Scientist: The binder covers a mostly helical surface of a Bro-N domain-containing protein, where hydrophobic patches lie among charged and polar side chains.

The target: MNTKLSFRDVHFNVVNRNCLVYLTSVEIAKALKYKNSDAVTQIYERNSDEFSSDMTETLNLKVSGNYEKTVRIFSLRGAHRVAMFARTPVAKEFRKWVLDILDKEVGNPQPRPEAPELLNDNDTRNLAHLVWSMANGFRFEKAWAQGIWYALRHATGVASPQHFEVNQISIITEECRRIYGITNTLTSAIFDVEKQVIRRLLRHK

The starting design, a two-helix minibinder of 74 residues: GLSRRERRLFRNYEAMMGKFYEAVDAKQRVRDQMAHMLDKGSATDDDWAELDRAMAAHKRARAEFTAAMDRAIQ

Modelled complex:
Amino acid sequence: MNTKLSFRDVHFNVVNRNCLVYLTSVEIAKALKYKNSDAVTQIYERNSDEFSSDMTETLNLKVSGNYEKTVRIFSLRGAHRVAMFARTPVAKEFRKWVLDILDKEVGNPQPRPEAPELLNDNDTRNLAHLVWSMANGFRFEKAWAQGIWYALRHATGVASPQHFEVNQISIITEECRRIYGITNTLTSAIFDVEKQVIRRLLRHK
Amino acid sequence: GLSRRERRLFRNYEAMMGKFYEAVDAKQRVRDQMAHMLDKGSATDDDWAELDRAMAAHKRARAEFTAAMDRAIQ
Repeated sequence: MNTKLSFRDVHFNVVNRNCLVYLTSVEIAKALKYKNSDAVTQIYERNSDEFSSDMTETLNLKVSGNYEKTVRIFSLRGAHRVAMFARTPVAKEFRKWVLDILDKEVGNPQPRPEAPELLNDNDTRNLAHLVWSMANGFRFEKAWAQGIWYALRHATGVASPQHFEVNQISIITEECRRIYGITNTLTSAIFDVEKQVIRRLLRHK
Repeated sequence: GLSRRERRLFRNYEAMMGKFYEAVDAKQRVRDQMAHMLDKGSATDDDWAELDRAMAAHKRARAEFTAAMDRAIQ
């Protein structure tokens, strides 16, 4: 309900707009340990093409009398983006703190679709080894491997020959867990039978 | 790129694959002991005890990998 945010000794006066949490440029500069309170505004101005409309905006605040003051504010995503350009020692810790808040879904601006990342070569190879391990040692093992690949593609909705996406690791793992449980029983039975055969082949006693 | 949740799941996946390769290695030790006994054409009591131990270790390694998958899914 009410969001209270602190980073080290900095207590943010959070601005809530459009269900998003915003922090002022001055507060972020203080948190990043810049001596110049304009440091964050300067980072933004030099890198403004790296900020989208959901990351930053300006407010006009009335101060006493007829005087108005313009203040730049940053969403949590915008504050993270600023900290990517910061060269201060605390910048890494600040980025982690912002991501931890976003993981709790407080003030999360989530609507931007990301381009899907594909599994890298190492993870693709590890998945292939797992599929092969579940099929290996059975009669018609190539057909079993193909059946397992079909099950994975059915569970993820990824048609052959397309590559799996990193965001599907959880679904792939869940399906592999199911299949591995099934094939464990068969592997154990095969080893038991093989032991019996070896006992008979190597003569009595 | 990846969200923080996705990064946590990815790290769990890599740790899980470590347990997978331990199970692969344990499976190979069962096969190696069977091949050793067949190549000799004979088996001592120690050979049978070693085969039983390798088969039990493989079953245990598979259970550990299964548990690792269960943790990674949660």

Colleague: Every structure and effect on binding here comes from computation rather than experiment. Residues numbered above 100 are the target's; the rest are the binder's.

Scientist: K27 in helix 1 touches F191, and M69 in helix 2 lies against T173, R177 and Y180. Is the K27Q, M69Y variant a stronger or weaker binder than the start?

Colleague: Weaker, by prediction. Q27 adds T187, but Y69 loses Y180 and the binder shifts. The rigid ring may fit poorly where methionine can flex.

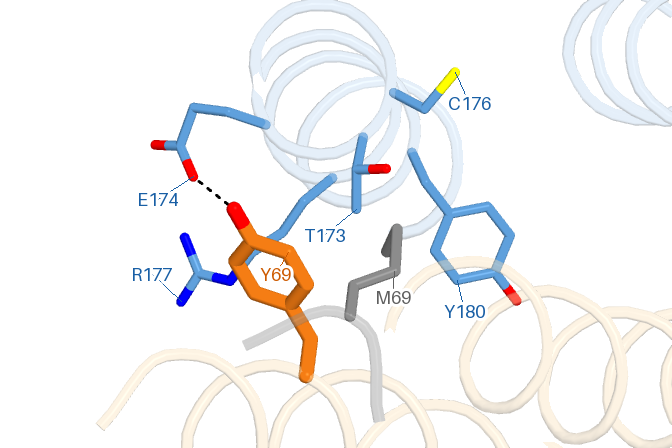
M69Y near target T173, R177 and Y180, with the old side chain gray, the new orange and target residues blue. Here and below, any dashes link polar atoms that lie close in one sampled model; only those that persist from model to model count as bonds in the text.

Scientist: Y13 in helix 1 touches D123 and I169; in helix 2, H58 meets F191 and D70 salt-bridges R177. True or false: Y13P, H58F and D70L leave binding about equal?

Colleague: False; predicted binding is worse. P13 only grazes N126, F58 adds T187, and L70 loses the bridge. Proline may distort the helix, which would explain the binder's shifted position.

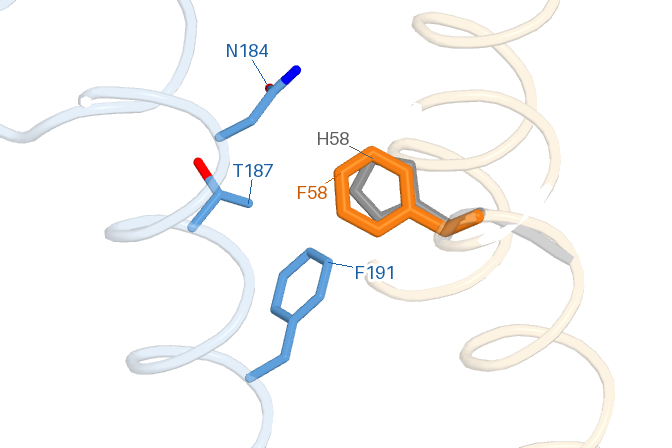
H58F near target N184, T187 and F191.

Scientist: In helix 2, D52 salt-bridges K195, while R62 touches Y180 and hydrogen-bonds to N184 and S188. How would D52A with R62K change the interaction?

Colleague: The prediction is little change, so the start stays. K62 keeps those partners, and the bridge lost with A52 seems dispensable.

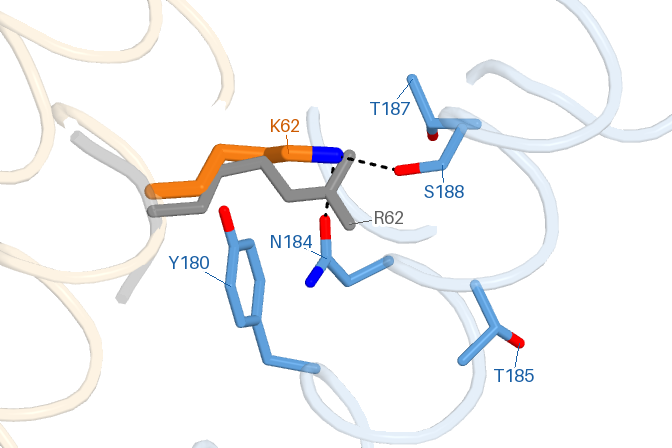
R62K near target Y180, N184 and S188.

Scientist: In helix 1, F10 grazes D123 and K27 touches F191. Is the F10L, K27N variant stronger or weaker?

Colleague: Stronger, as modelled, and both mutations carry forward. N27 keeps F191, while L10 settles against V166 and I169. That hydrophobic contact plausibly helps, though neither mutation is tested alone.

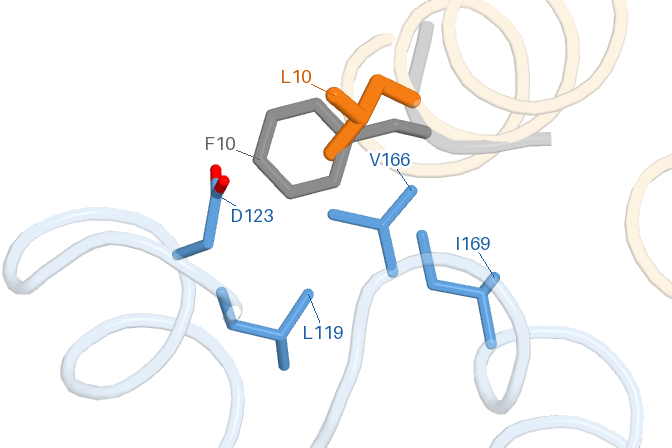
F10L near target D123, V166 and I169.

Scientist: V30 in helix 1 touches F191, loop residue A43 skims L202, and M69 spans T173, R177 and Y180. I claim V30M, A43K and M69L match the best design so far.

Colleague: False; predicted binding is far worse. K43 reaches L202, but M30 loses steady contact and L69 loses T173. Poorer packing on both helices may be responsible.

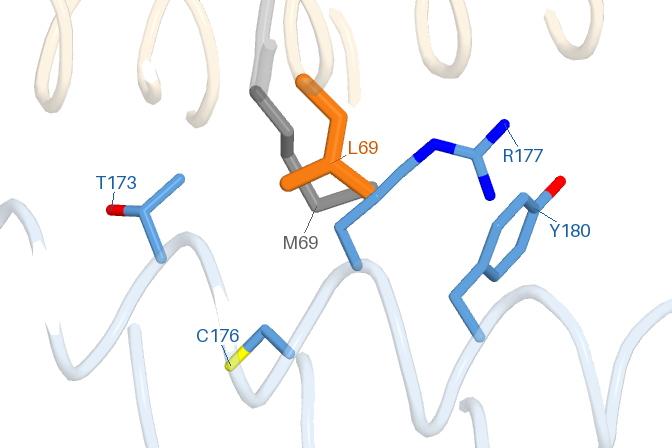
M69L near target T173, R177 and Y180.

Scientist: E6 in helix 1 touches V166. In helix 2, M69 has those same partners and A72 skims S170 and T173. What would E6I, M69Q and A72D do?

Colleague: Greatly weaken predicted binding. I6 keeps V166, but Q69 only brushes R177, D72 has no lasting contact, and the binder moves. Polar groups probably suit this patch of helix 2 poorly.

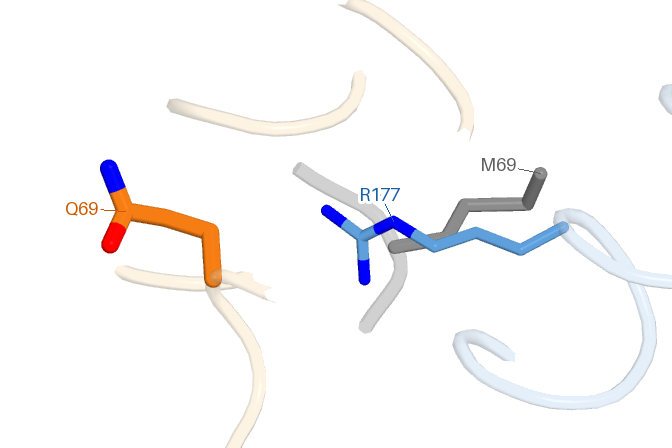
M69Q near target R177.

Scientist: Loop residue L2 touches E117, D70 pairs with R177, and I73 in helix 2 meets T173, E174 and R177. Stronger or weaker with L2A, D70L and I73W?

Colleague: Much weaker, by prediction. A2 moves to V166, L70 gives up the salt bridge, and W73 loses E174. Tryptophan may be too bulky, but its share is unclear.

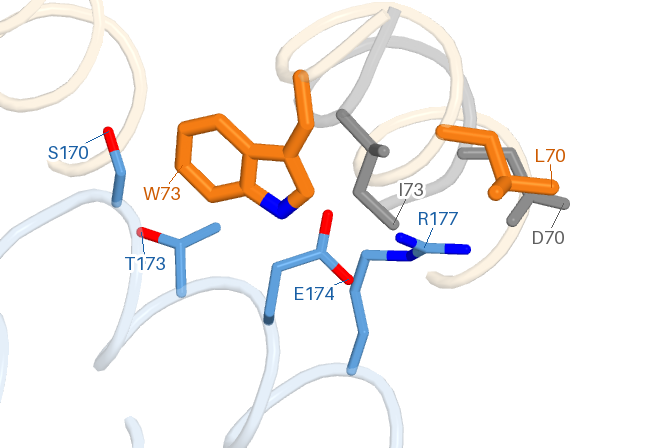
I73W and D70L near target T173, E174 and R177.

Scientist: E14 in helix 1 sits near D123, also negative. In helix 2, M55 touches F191 and K195, and R62 contacts Y180, N184 and T187. True or false: E14R, M55Y and R62S leave binding about equal?

Colleague: False; modelled binding is better, and all three carry forward. R14 salt-bridges D123, Y55 keeps F191 and hydrogen-bonds to D192, and S62 retains hydrogen bonds to Y180 and N184. Turning repulsion into attraction likely contributes.

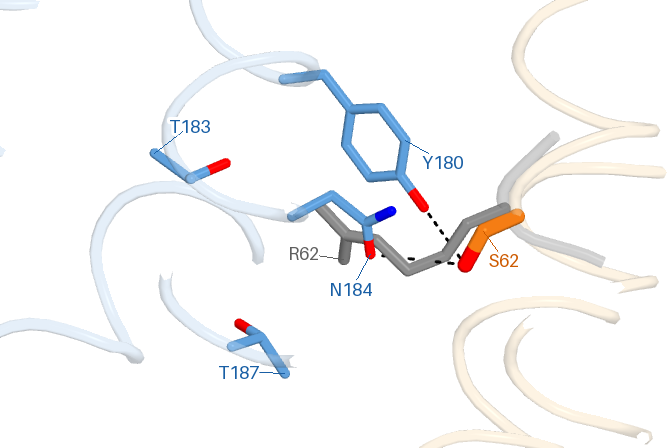
R62S near target Y180, N184 and T187.

Scientist: M34 in helix 1 covers F191, E194 and I198, loop residue G41 skims L202, and S62 has those hydrogen bonds. How would M34Y, G41L and S62M change things?

Colleague: They are expected to weaken binding. Y34 keeps only I198, L41 still scarcely reaches L202, and M62 loses the bonds. Either the lost packing or the missing hydroxyl could matter.

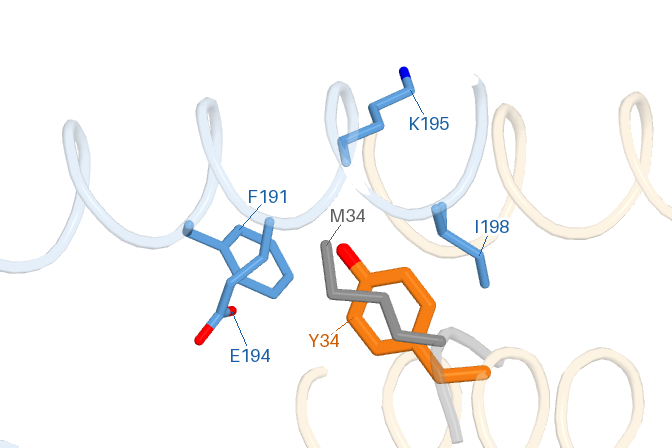
M34Y near target F191, E194 and I198.

Scientist: Y13 touches I169 and bonds to D123's backbone, F20 in helix 1 meets H129, L130 and S133, and D70 bridges to R177. Is the Y13R, F20N, D70Y variant stronger or weaker?

Colleague: Neither; it is predicted on par and is not kept. R13 retains I169, N20 hydrogen-bonds to H129 and S133, and Y70 rests against R177. The new bonds may offset those lost.

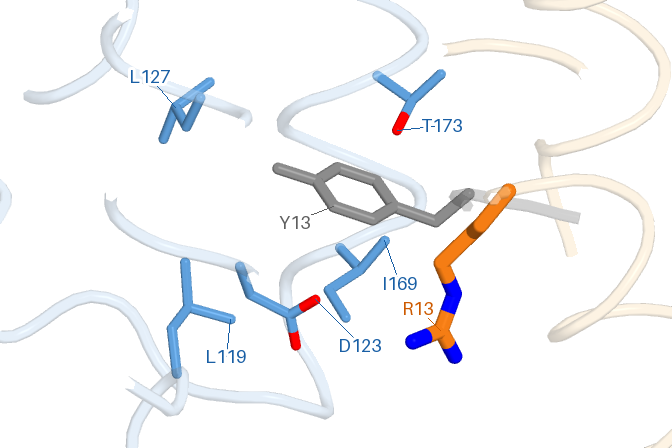
Y13R near target D123 and I169.

Scientist: L2 touches E117, Y13 meets D123 and I169, and W48 in helix 2 covers K195, I198 and R199. I claim L2R, Y13F and W48L match the best design so far.

Colleague: True, as computed, so none is kept. R2 salt-bridges E117, F13 keeps its packing without the hydrogen bond, and L48 retains only R199. Gains and losses may cancel.

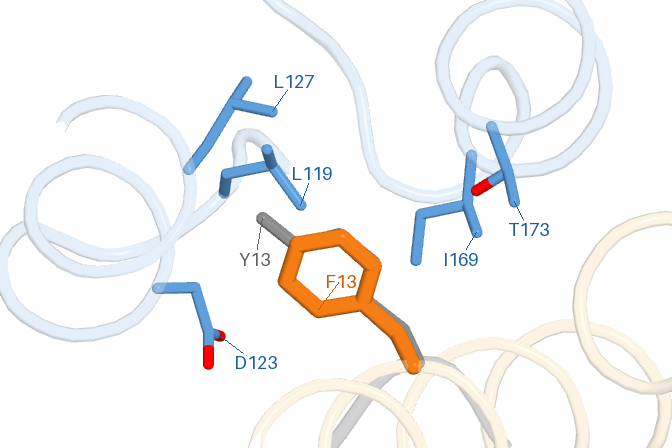
Y13F near target D123 and I169.

Scientist: E6 touches V166, and F20 meets H129, L130 and S133. How would E6I with F20L affect the interaction?

Colleague: Predicted binding hardly changes, and neither is kept. I6 only grazes V166, while L20 still covers H129 and L130, suggesting that a ring is unnecessary there.

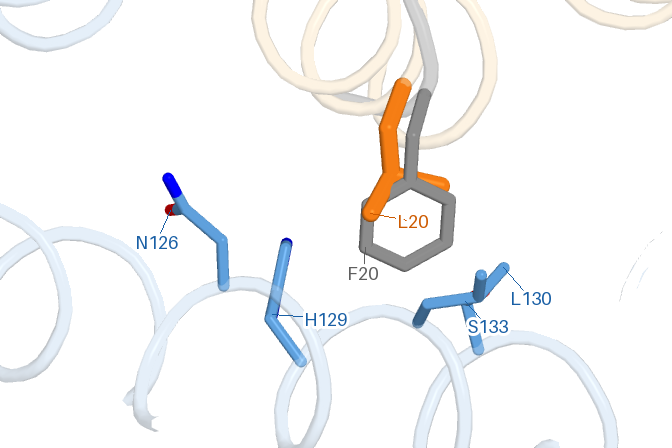
F20L near target H129, L130 and S133.

Scientist: In helix 1, Y21 hydrogen-bonds to N126 and H129, and N27 touches F191. Stronger or weaker with Y21F and N27Q?

Colleague: Neither, by prediction, so the design stands. F21 still lies against both partners and Q27 keeps F191. The tyrosine hydroxyl apparently adds little.

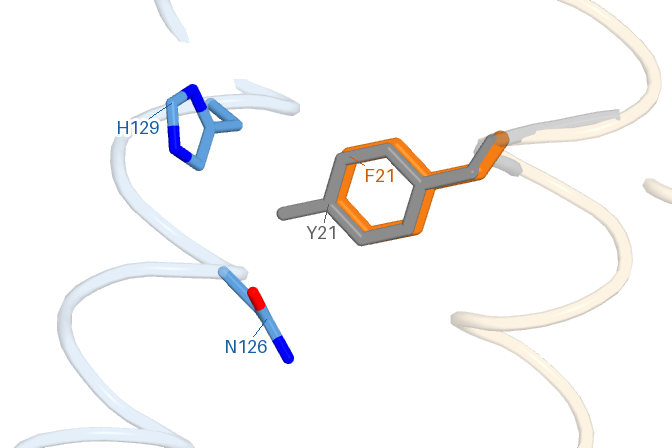
Y21F near target N126 and H129.

Scientist: F20 meets H129, L130 and S133, and F65 in helix 2 touches L130 and Y180. True or false: F20N with F65L leaves binding about equal?

Colleague: False; predicted binding is better, and both carry forward. N20 touches L130 and hydrogen-bonds to S133, L65 keeps Y180, and V24 gains W132. Smaller residues may let the helices settle, though F20N brought no net gain alongside different mutations.

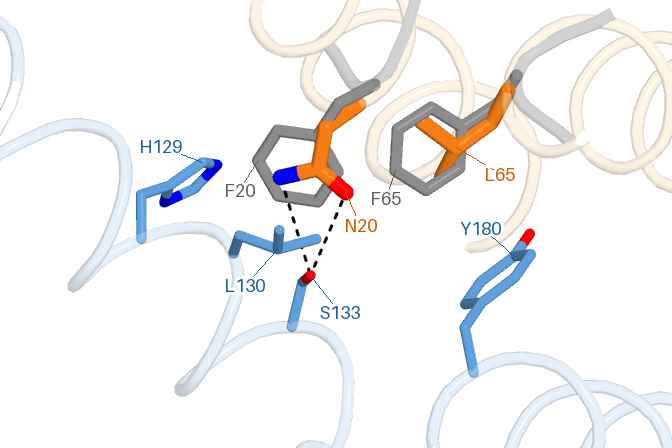
F20N and F65L near target L130, S133 and Y180.

Scientist: Y13 contacts D123 and I169, and M17, a turn further along, touches N126, L127 and L130. What would Y13L with M17Y do?

Colleague: Little to modelled binding, so neither stays. L13 keeps only I169, while Y17 hydrogen-bonds to the backbones of D123 and L127, perhaps compensating.

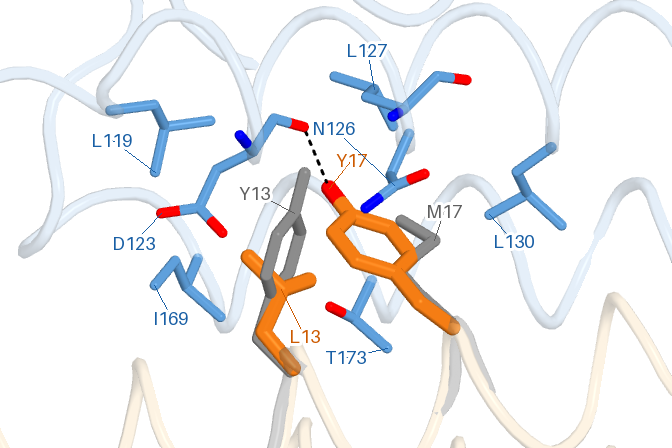
M17Y and Y13L near target D123, L127 and I169.

Scientist: M34 covers F191, E194, K195 and I198, and S62 bonds to Y180 and N184. Is the M34N, S62Y variant stronger or weaker?

Colleague: Weaker, as computed. N34 bonds to E194 and keeps I198 but loses F191 and K195, while Y62 touches its partners without hydrogen bonds. The new contacts seem not to repay the losses.

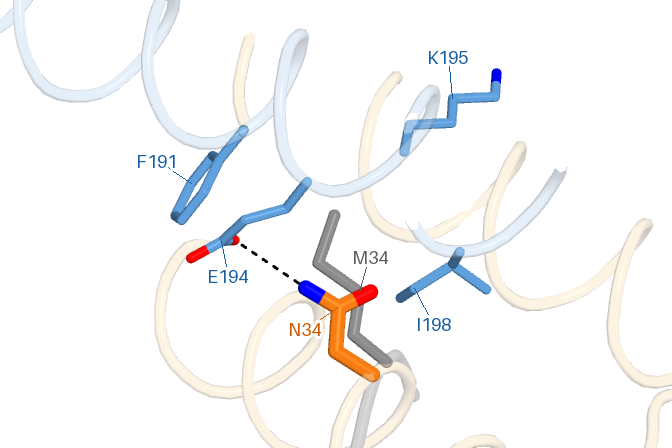
M34N near target F191, E194, K195 and I198.

Scientist: H58 touches F191 and hydrogen-bonds to S188, and S62 bonds to Y180 and N184. I claim H58T with S62L matches the best design so far.

Colleague: False; predicted binding is worse. T58 makes no stable contact, and L62 holds Y180 through packing and its backbone but loses N184. Thinning this polar network is the likely cost.

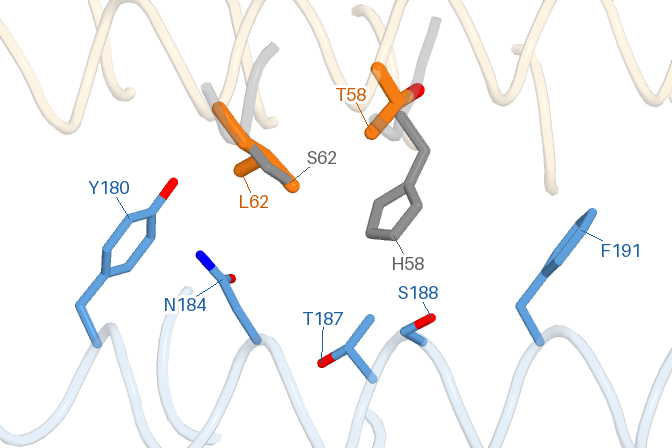
S62L and H58T near target Y180, N184, S188 and F191.

Scientist: Which design ranks highest overall?

Colleague: The one carrying F10L, E14R, F20N, K27N, M55Y, R62S and F65L. It has a confidently modelled interface and is predicted to bind far better than the start.

Its sequence: GLSRRERRLLRNYRAMMGKNYEAVDANQRVRDQMAHMLDKGSATDDDWAELDRAYAAHKRASAELTAAMDRAIQ

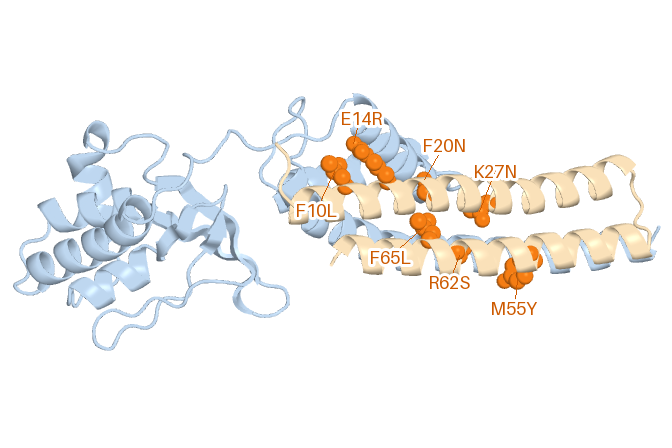
The final complex, with the target pale blue, the binder pale orange and side chains changed from the start as orange spheres.

Scientist: What does this target want from a binder?

Colleague: The predictions favor hydrophobic packing along the site: L10 against V166 and I169, flexible M34 across F191 and I198, and M69 with I73 around T173 and R177. They also favor matched polar groups: positive R14 facing D123, Y55 bonding to D192, H58 to S188, and N20 to S133 when accompanied by L65. Position 62 seems to need a polar side chain that bonds to N184, whether serine, lysine or arginine.

Mutations came in groups, so individual roles are inferred. Positions 13 and 21 tolerate some change, and the D52 and D70 salt bridges appear replaceable. The predictions disfavor variants that replace M34 or M69, put proline within helix 1, enlarge V30 or I73, or place methionine, leucine or tyrosine at 62.